# Design review: a helical minibinder against YceD

The starting design is a 63-residue minibinder that lays two helices against its target, the large ribosomal RNA subunit accumulation protein YceD from Pseudomonadota.

Starting design: NRREEFERALRRFRRLYKRLKHRLKKAAKQLGPEEYERIARQFMRLLARYMDKVAELFEELQQ

Target sequence: MSTRLPIEVNPFRLIEQRRELDGEFPINRFSRIADLLADNEGVIEATLSFGKNELNLPSIHGHLTGQLQLICQRCMKSCIYIIDHPIDLVMVTSDEAAERLQGSHETYLVEEGRIFLQDFVEDEILLNIPQMVMHDQCDPARPLIEALPETVSQTLDDEKENPFAVLQNLKKPGNLN

Predicted starting complex, target first:
């Protein structure tokens, strides 16, 4: 089709132009959520408006809509998760700029003046999918759920000592050294 | 291009990590310890899954 979103954009150029992009992202191209999906058919629709926000900050506003067929953690069958959430992000080019805005805005760090739109959308999906999705009512498939904590524990052995301390002590450059 | 794929995966990971760190810091200041812990658990599960993918790409780069 002739109407498709660009793969890679310079967001600051699009902001300067006040561009609006409408399009769809095939779900089967989202590699980072693939293992959460029971079925990868369909698309996520996105509207993205590039411009300045009310405080004159370079921003992307938009909306994602669609649905994902996730694996229910109780019955292990398909569970529909509705995607319907807004995007409101300030574009920054450094960690210092992100820190100055952290109390008032959520930021997106732009590296090398570009964004891959597939990654941008997948980031938003990843940040909003619940880590444990279940039907309201369904029967447990088998006691596989009881085995999952042991697998997760083994997967995280190199971080077993104090994972929350790592997060709470998220170092700034030079901290602890 | 395997090197470029690996480096792109690292940038994706770093960007996601920074977004979650910001959300944790905001939760600690504004929402309290219960929400902080919930977001931290979400972060840790996401981190484990994503690091496995990055490790796979690194192993492919070594081939």
């Amino acid at each position: 089709m002739s109407t498709r979103l660009p793969i890679e954009v310079n967001p600051f150029r699009l902001i300067e132009q006040r561009r609006e992009l409408d399009g769809e992202f095939p779900i089967n191209r989202f590699s980072r959520i693939a293992d959460l999906l029971a079925d990868n058919e369909g698309v996520i629709e996105a509207t993205l408006s590039f411009g300045k926000n009310e405080l004159n900050l370079p921003s992307i506003h938009g909306h994602l809509t669609g649905q994902l067929q996730l694996i229910c953690q109780r019955c292990m069958k398909s569970c529909i998760y509705i995607i319907d959430h807004p995007i409101d992000l300030v574009m920054v080019t450094s960690d210092e700029a992100a820190e100055r805005l952290q109390g008032s805005h959520e930021t997106y760090l732009v590296e090398e003046g570009r964004i891959f739109l597939q990654d941008f959308v997948e980031d938003e999906i990843l940040l909003n999918i619940p880590q444990m999705v279940m039907h309201d009512q369904c029967d447990p498939a088998r006691p596989l759920i009881e085995a999952l904590p042991e697998t997760v524990s083994q997967t995280l052995d190199d971080e077993k000592e104090n994972p929350f301390a790592v997060l709470q002590n998220l170092k700034k450059p030079g901290n602890l050294n | 291009n395997r090197r470029e794929e690996f480096e792109r995966a690292l940038r994706r990971f770093r960007r996601l990590y920074k977004r979650l760190k910001h959300r944790l810091k905001k939760a600690a200041k504004q929402l309290g310890p219960e929400e902080y812990e919930r977001i931290a658990r979400q972060f840790m599960r996401l981190l484990a899954r994503y690091m496995d993918k990055v490790a796979e790409l690194f192993e492919e780069l070594q081939q």

The binder's first helix presents basic side chains to an acidic surface. Arg12, Arg15, Lys18, Arg19 and Arg23 form salt bridges across the target's Asp95, Glu106, Asp119, Asp123 and Glu124, while binder Leu16 and Leu20 rest on target Leu127. On the second helix, Gln42, Leu46, Arg49 and Tyr50 meet the target around Arg32, Leu126 and Gln131.

Every structure and binding verdict here is a prediction drawn from a modeled interface, not a measurement. Each step mutates the working design, meaning the best binder so far.

## Step 1: Arg19 to Pro and Tyr50 to His

Binder Arg19 forms salt bridges with target Glu106 and Glu124 and lies against Leu89 and Leu127, while binder Tyr50 touches target Arg32. The variant is predicted to be a far worse binder than the starting design and is dropped. No reliable pose emerges. Proline removes a well-paired charge and tends to break helices, a plausible cause, although the two mutations are not separated here.

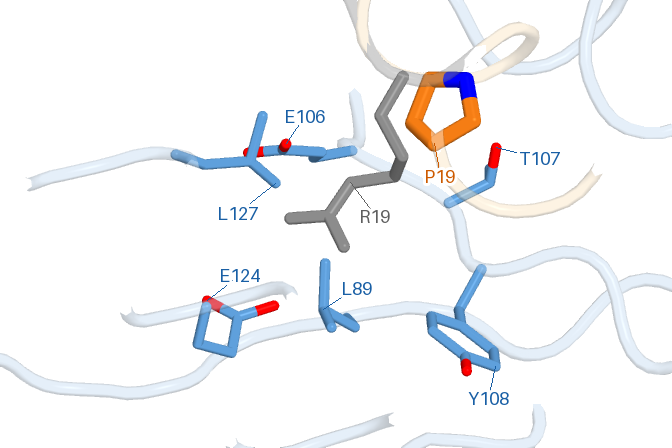
Arg19 to Pro, overlaid on the earlier pose, with the old side chain in gray, the new one in orange and target residues including Glu106, Glu124 and Leu127 in blue. Dashes in these pictures mark polar contacts in a single prediction; some don't hold up in repeat predictions, and the text doesn't count them.

## Step 2: Arg19 to Phe and Asp52 to Glu

Binder Arg19, the partner of target Glu106 and Glu124, becomes aromatic, and binder Asp52, which has no lasting target contact, is lengthened. The predicted hold on the target is far looser, so the starting design stays. Again the binder cannot be placed reliably. Phenylalanine is compatible with a helix, which suggests that the lost salt bridges matter, though Glu52 may contribute.

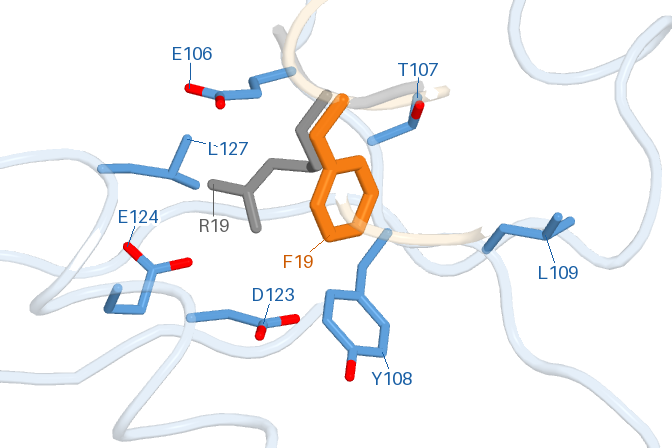
Arg19 to Phe, overlaid on the earlier pose, near target Glu106, Tyr108, Glu124 and Leu127.

## Step 3: Ala40 to Pro

Ala40 sits in the binder's second helix and makes no consistent contact with the target. Introducing proline is expected to lower binding, and the mutation is not kept. Pro40 also stays off the target, but the pose moves. Binder Arg11 and Arg14 gain salt bridges to target Glu111 and Asp95, respectively, while binder Arg15 loses its bridge to target Asp119. Proline probably distorts the helix and disturbs the fit from a distance.

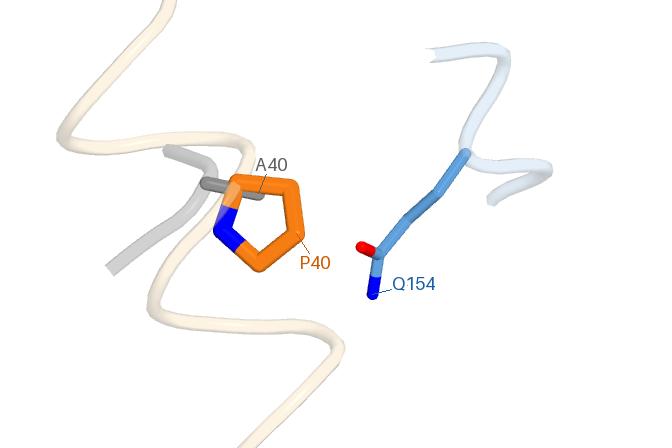
Ala40 to Pro, with the earlier binder overlaid on the new pose, near target Gln154.

## Step 4: Arg11 to Ser

Arg11, on the binder's first helix, only grazes target Glu111. The serine variant is predicted to be a better binder and becomes the working design. Ser11 hydrogen-bonds to that glutamate, and the pose adjusts so that binder Arg19, His22 and Arg23 settle against target Glu106. Binder Arg15 loses its bridge to target Asp119, and binder Arg23 its packing with target Leu127. A short polar side chain may let the helix seat more favorably.

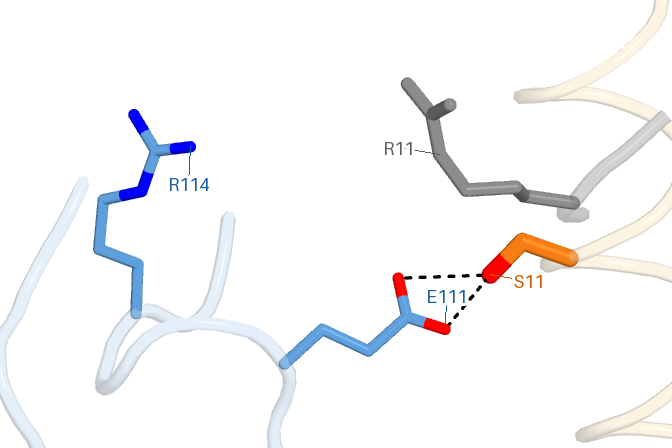
Arg11 to Ser beside target Glu111 and Arg114.

## Step 5: Arg45 to Ile

Arg45, on the binder's second helix, lies against the target's loop residues Gln131 and Met132. With isoleucine, the modeled hold is neither tighter nor looser, and Arg45 stays. Ile45 touches the same residues despite a shift in pose, suggesting that nonpolar packing serves here with or without a charge.

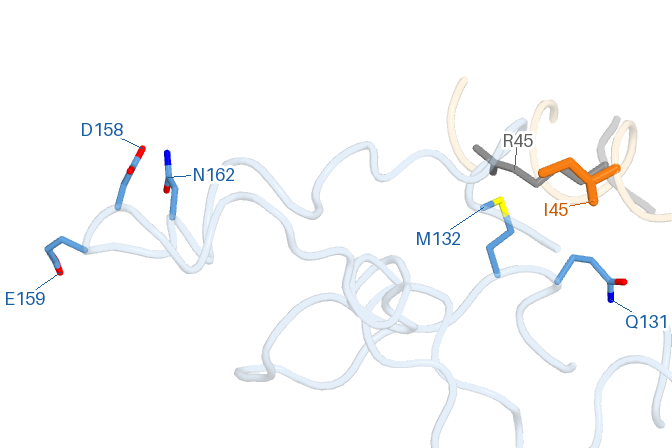
Arg45 to Ile near target Gln131, Met132 and Asp158.

## Step 6: Gln42 to Asn

In the working design, Gln42 hydrogen-bonds to the backbone of target Gln131. Introducing asparagine is predicted to raise binding, and the mutation is carried forward with Ser11. Asn42 bonds to the backbone of target Ile129 as well as Gln131 and nestles against Pro130 and Gln131. In the shifted pose, binder Arg23 regains its packing with target Leu127. The amide is unchanged but one carbon closer to the helix, a reach that seems to suit this loop.

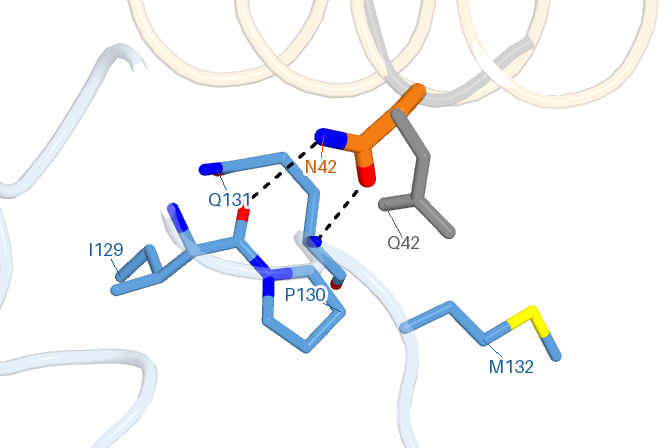
Gln42 to Asn, with the earlier binder overlaid on the new pose, beside target Ile129, Pro130, Gln131 and Met132.

## Step 7: Leu20 to Val and Tyr50 to His

Binder Leu20 rests on target Leu127, and binder Tyr50 on target Arg32. The double variant is computed to be a better binder, and both mutations join the working design.

Val20 only brushes target Leu127, while His50 keeps target Arg32 and adds Leu126. Binder Phe43 now reaches target Leu127 as binder Arg23 gives up its packing there, and binder Leu16 meets target Asp123. Smaller side chains may let the neighbors close around the target helix, but neither mutation can be credited alone. The result also points to Pro19 as the likelier problem in step 1.

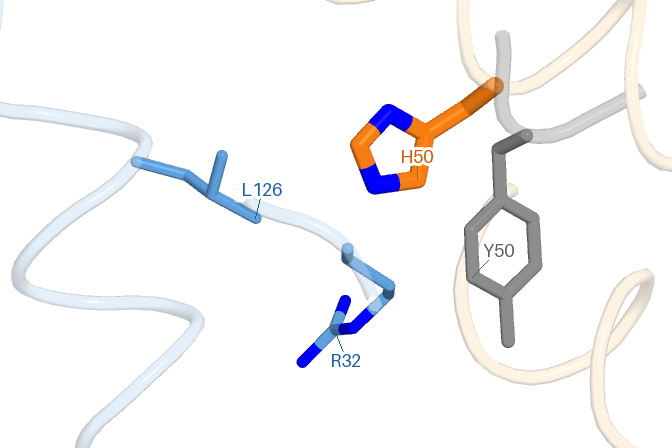
Tyr50 to His beside target Arg32 and Leu126.

## Step 8: Lys53 to Arg

Lys53, on the binder's second helix, has no regular partner on the target. Introducing arginine is expected to leave binding intact, and the working design is unchanged. Arg53 finds no partner either, which probably explains the lack of effect.

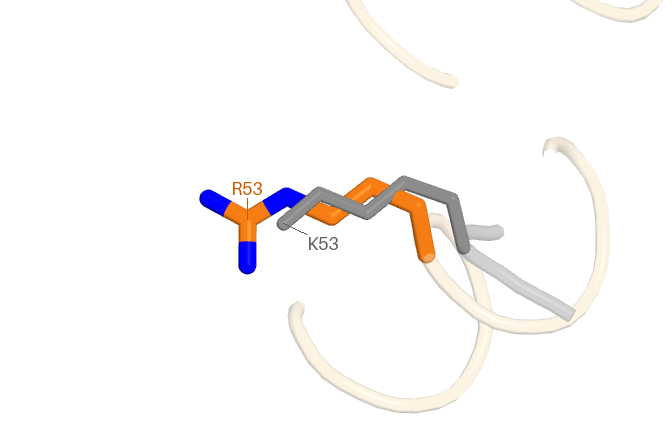
Lys53 to Arg, with no target residue near enough to show.

## Step 9: Arg14 to Lys and His22 to Tyr

Binder Arg14 forms salt bridges with target Asp95 and Glu111. Binder His22 hydrogen-bonds to the backbone of target Gln102 and leans on Gln102 and Glu106. The variant is predicted to bind about as well as the working design and is not adopted. The pose moves, Lys14 loses the bridges, and Tyr22 exchanges the hydrogen bond for contact with target His105. The effects could be small or could cancel.

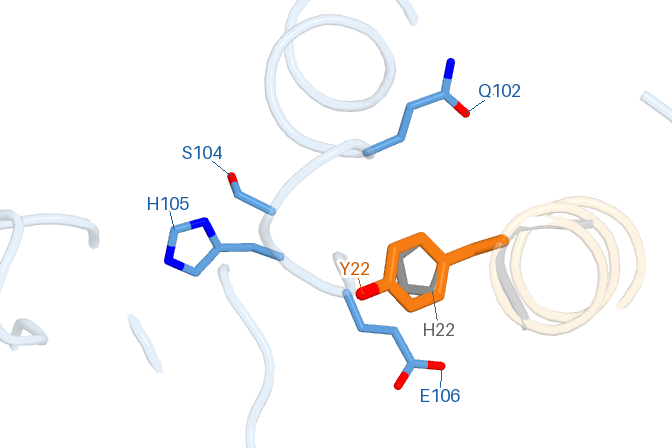
His22 to Tyr near target Gln102, His105 and Glu106.

## Step 10: Lys18 to Tyr

Lys18, on the binder's first helix, pairs with target Asp95. With tyrosine, the predicted hold is about the same, so Lys18 stays. Tyr18 hydrogen-bonds to target Asp95, makes a backbone hydrogen bond with Gln102 and spreads over Ala98, Glu99 and Leu109. As the pose shifts, however, binder Arg49 leaves target Leu36 and binder His50 leaves target Leu126. Gains on the first helix may be offset on the second.

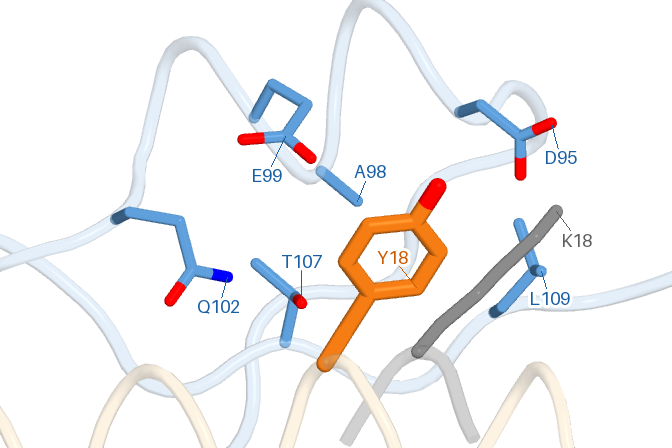
Lys18 to Tyr among target Asp95, Ala98, Glu99, Gln102 and Leu109.

## Step 11: His22 to Tyr and Phe43 to Tyr

Binder His22 contacts target Gln102 and Glu106, and binder Phe43 lies on target Leu127. Introducing both tyrosines is predicted to leave binding much as it is, and neither is kept. Tyr22 again swaps its hydrogen bond for contact with target His105. Tyr43 adds a bond to the backbone of target Leu127, a residue that binder Arg23 also leans on in the altered pose. The contacts do not explain why no gain follows.

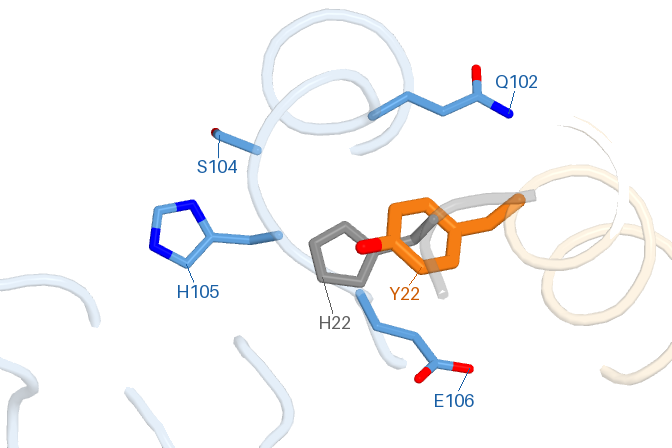
His22 to Tyr alongside target Gln102, Ser104, His105 and Glu106.

## Step 12: His22 to Tyr

Binder His22, with its hydrogen bond to the backbone of target Gln102, is now mutated alone. The variant is modeled to be as good a binder as the working design, which stands. The pose shifts, and Tyr22 lies against target Gln102, His105 and Glu106 without that bond. Broader ring contact apparently makes up for the polar interaction.

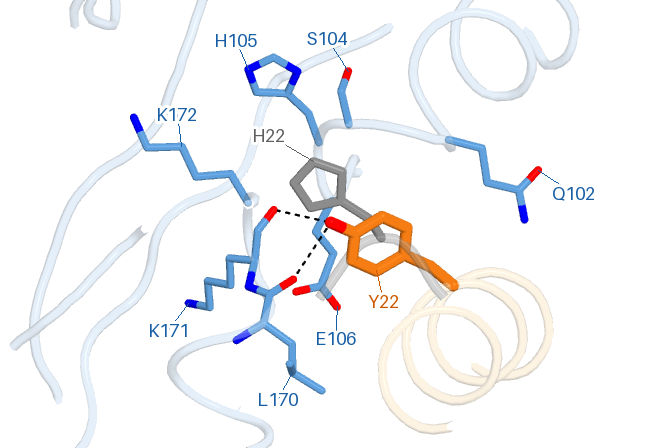
His22 to Tyr with target Gln102, His105, Glu106 and the stretch from Leu170 to Lys172.

## Step 13: Val20 to Tyr

Binder Val20 makes only glancing contact with target Leu127. With tyrosine, the predicted hold is far looser, and valine stays. Tyr20 does press against that leucine, but the binder moves, taking its Phe43 off target Leu127 and its His50 off target Leu126. The large ring probably acts as a wedge in a space that accommodates leucine or valine.

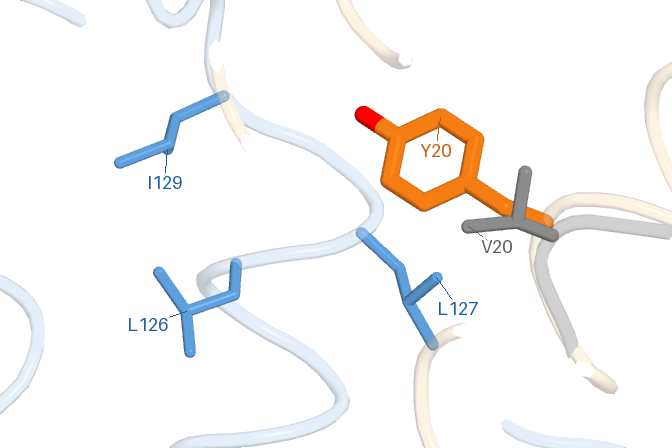
Val20 to Tyr, with the earlier binder overlaid on the new pose, beside target Leu126, Leu127 and Ile129.

## Step 14: Arg8 to Lys and His22 to Tyr

Binder Arg8 has no persistent target contact, while binder His22 sits against target Gln102 and Glu106. Introducing the pair is expected to leave binding intact, and neither is carried forward. Lys8 stays clear of the target and Tyr22 behaves as before. Binder His50 gains a hydrogen bond to target Arg32 but loses touch with Leu126, seemingly another even trade.

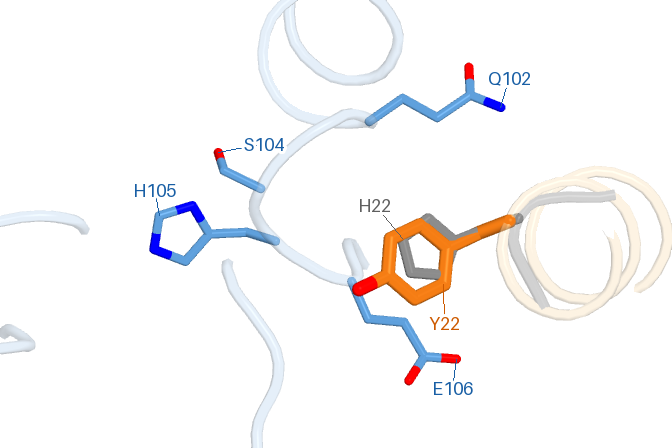
His22 to Tyr beside target Gln102, His105 and Glu106.

## Step 15: His22 to Tyr and Lys53 to Arg

Binder His22 touches target Gln102 and Glu106, and binder Lys53 lies outside the interface. The variant is predicted to be about as good a binder as the working design and is set aside. Tyr22 reaches target His105 again, and Arg53 remains unpaired. Each mutation is neutral alone, and they show no sign of cooperating.

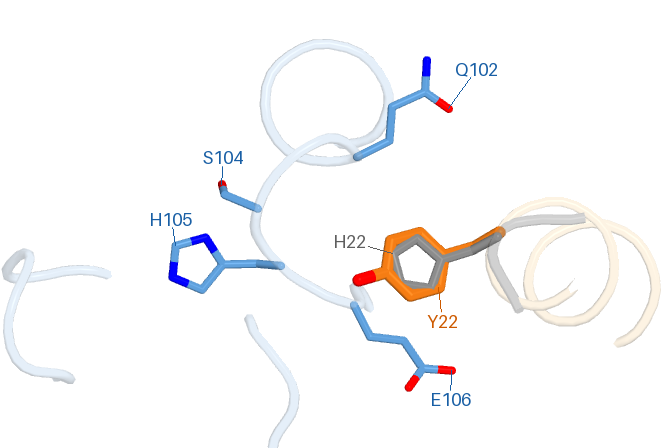
His22 to Tyr near target Gln102, Ser104, His105 and Glu106.

## Step 16: Phe43 to Tyr

Phe43, on the binder's second helix, rests on target Leu127. With tyrosine, the computed hold is neither tighter nor looser, so Phe43 remains. The pose shifts, and Tyr43 keeps the packing while hydrogen-bonding to that leucine's backbone. The bond may only repay the cost of taking a hydroxyl out of water, which would also fit step 11.

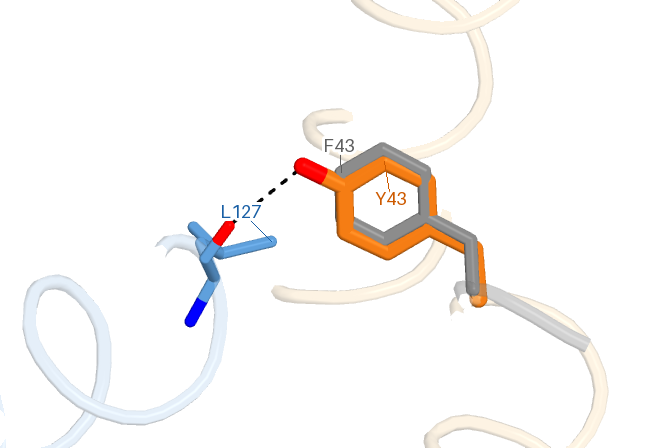
Phe43 to Tyr beside target Leu127.

## Step 17: Arg14 to Lys

Binder Arg14 spans target Asp95 and Glu111 with salt bridges. Introducing lysine is predicted to leave binding about the same, and Arg14 stays. Lys14 holds no lasting contact, so these bridges appear to add little, perhaps because water competes for the charges.

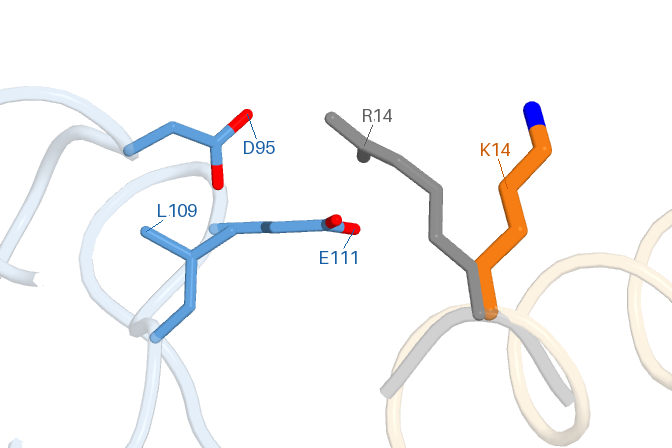
Arg14 to Lys near target Asp95, Leu109 and Glu111.

## The final design

The best design overall is the one from step 7, carrying Arg11 to Ser, Leu20 to Val, Gln42 to Asn and Tyr50 to His. It is predicted to bind far better than the starting design, and its interface is modeled with confidence.

Final sequence: NRREEFERALSRFRRLYKRVKHRLKKAAKQLGPEEYERIARNFMRLLARHMDKVAELFEELQQ

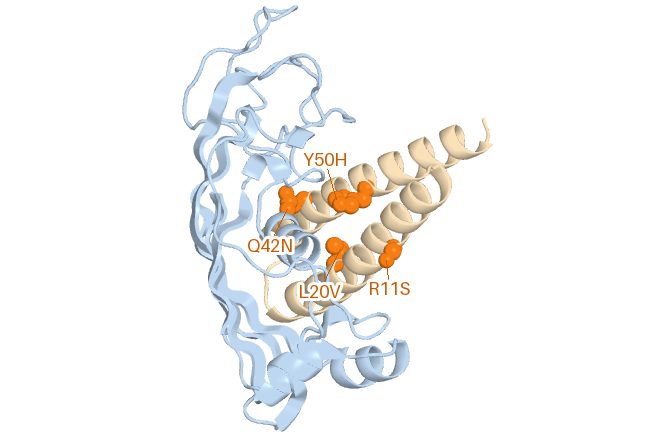
The final complex, with the target in pale blue, the binder in pale orange and the side chains that differ from the start as orange spheres.

## What YceD wants from a binder

The predictions favor a basic first helix facing the target's acidic patch. Binder Arg19, paired with target Glu106 and Glu124, looks especially worth keeping, although it is only ever replaced alongside another mutation. Binder Arg12, Arg15 and Arg23 extend this network but are untested.

Around target Leu126 and Leu127, the favored design places nonpolar Leu16, Phe43 and Leu46, together with the compact pair Val20 and His50. Short polar side chains are favored at two other binder positions: serine at 11, facing target Glu111, and asparagine at 42, facing the backbone of target Ile129 and Gln131.

Binder positions 8, 14, 18, 22, 43, 45 and 53 accept the substitutions tried without predicted gain, even where new contacts appear. The predictions argue against proline within the helices, loss of the arginine at binder position 19, and a bulky ring at binder position 20.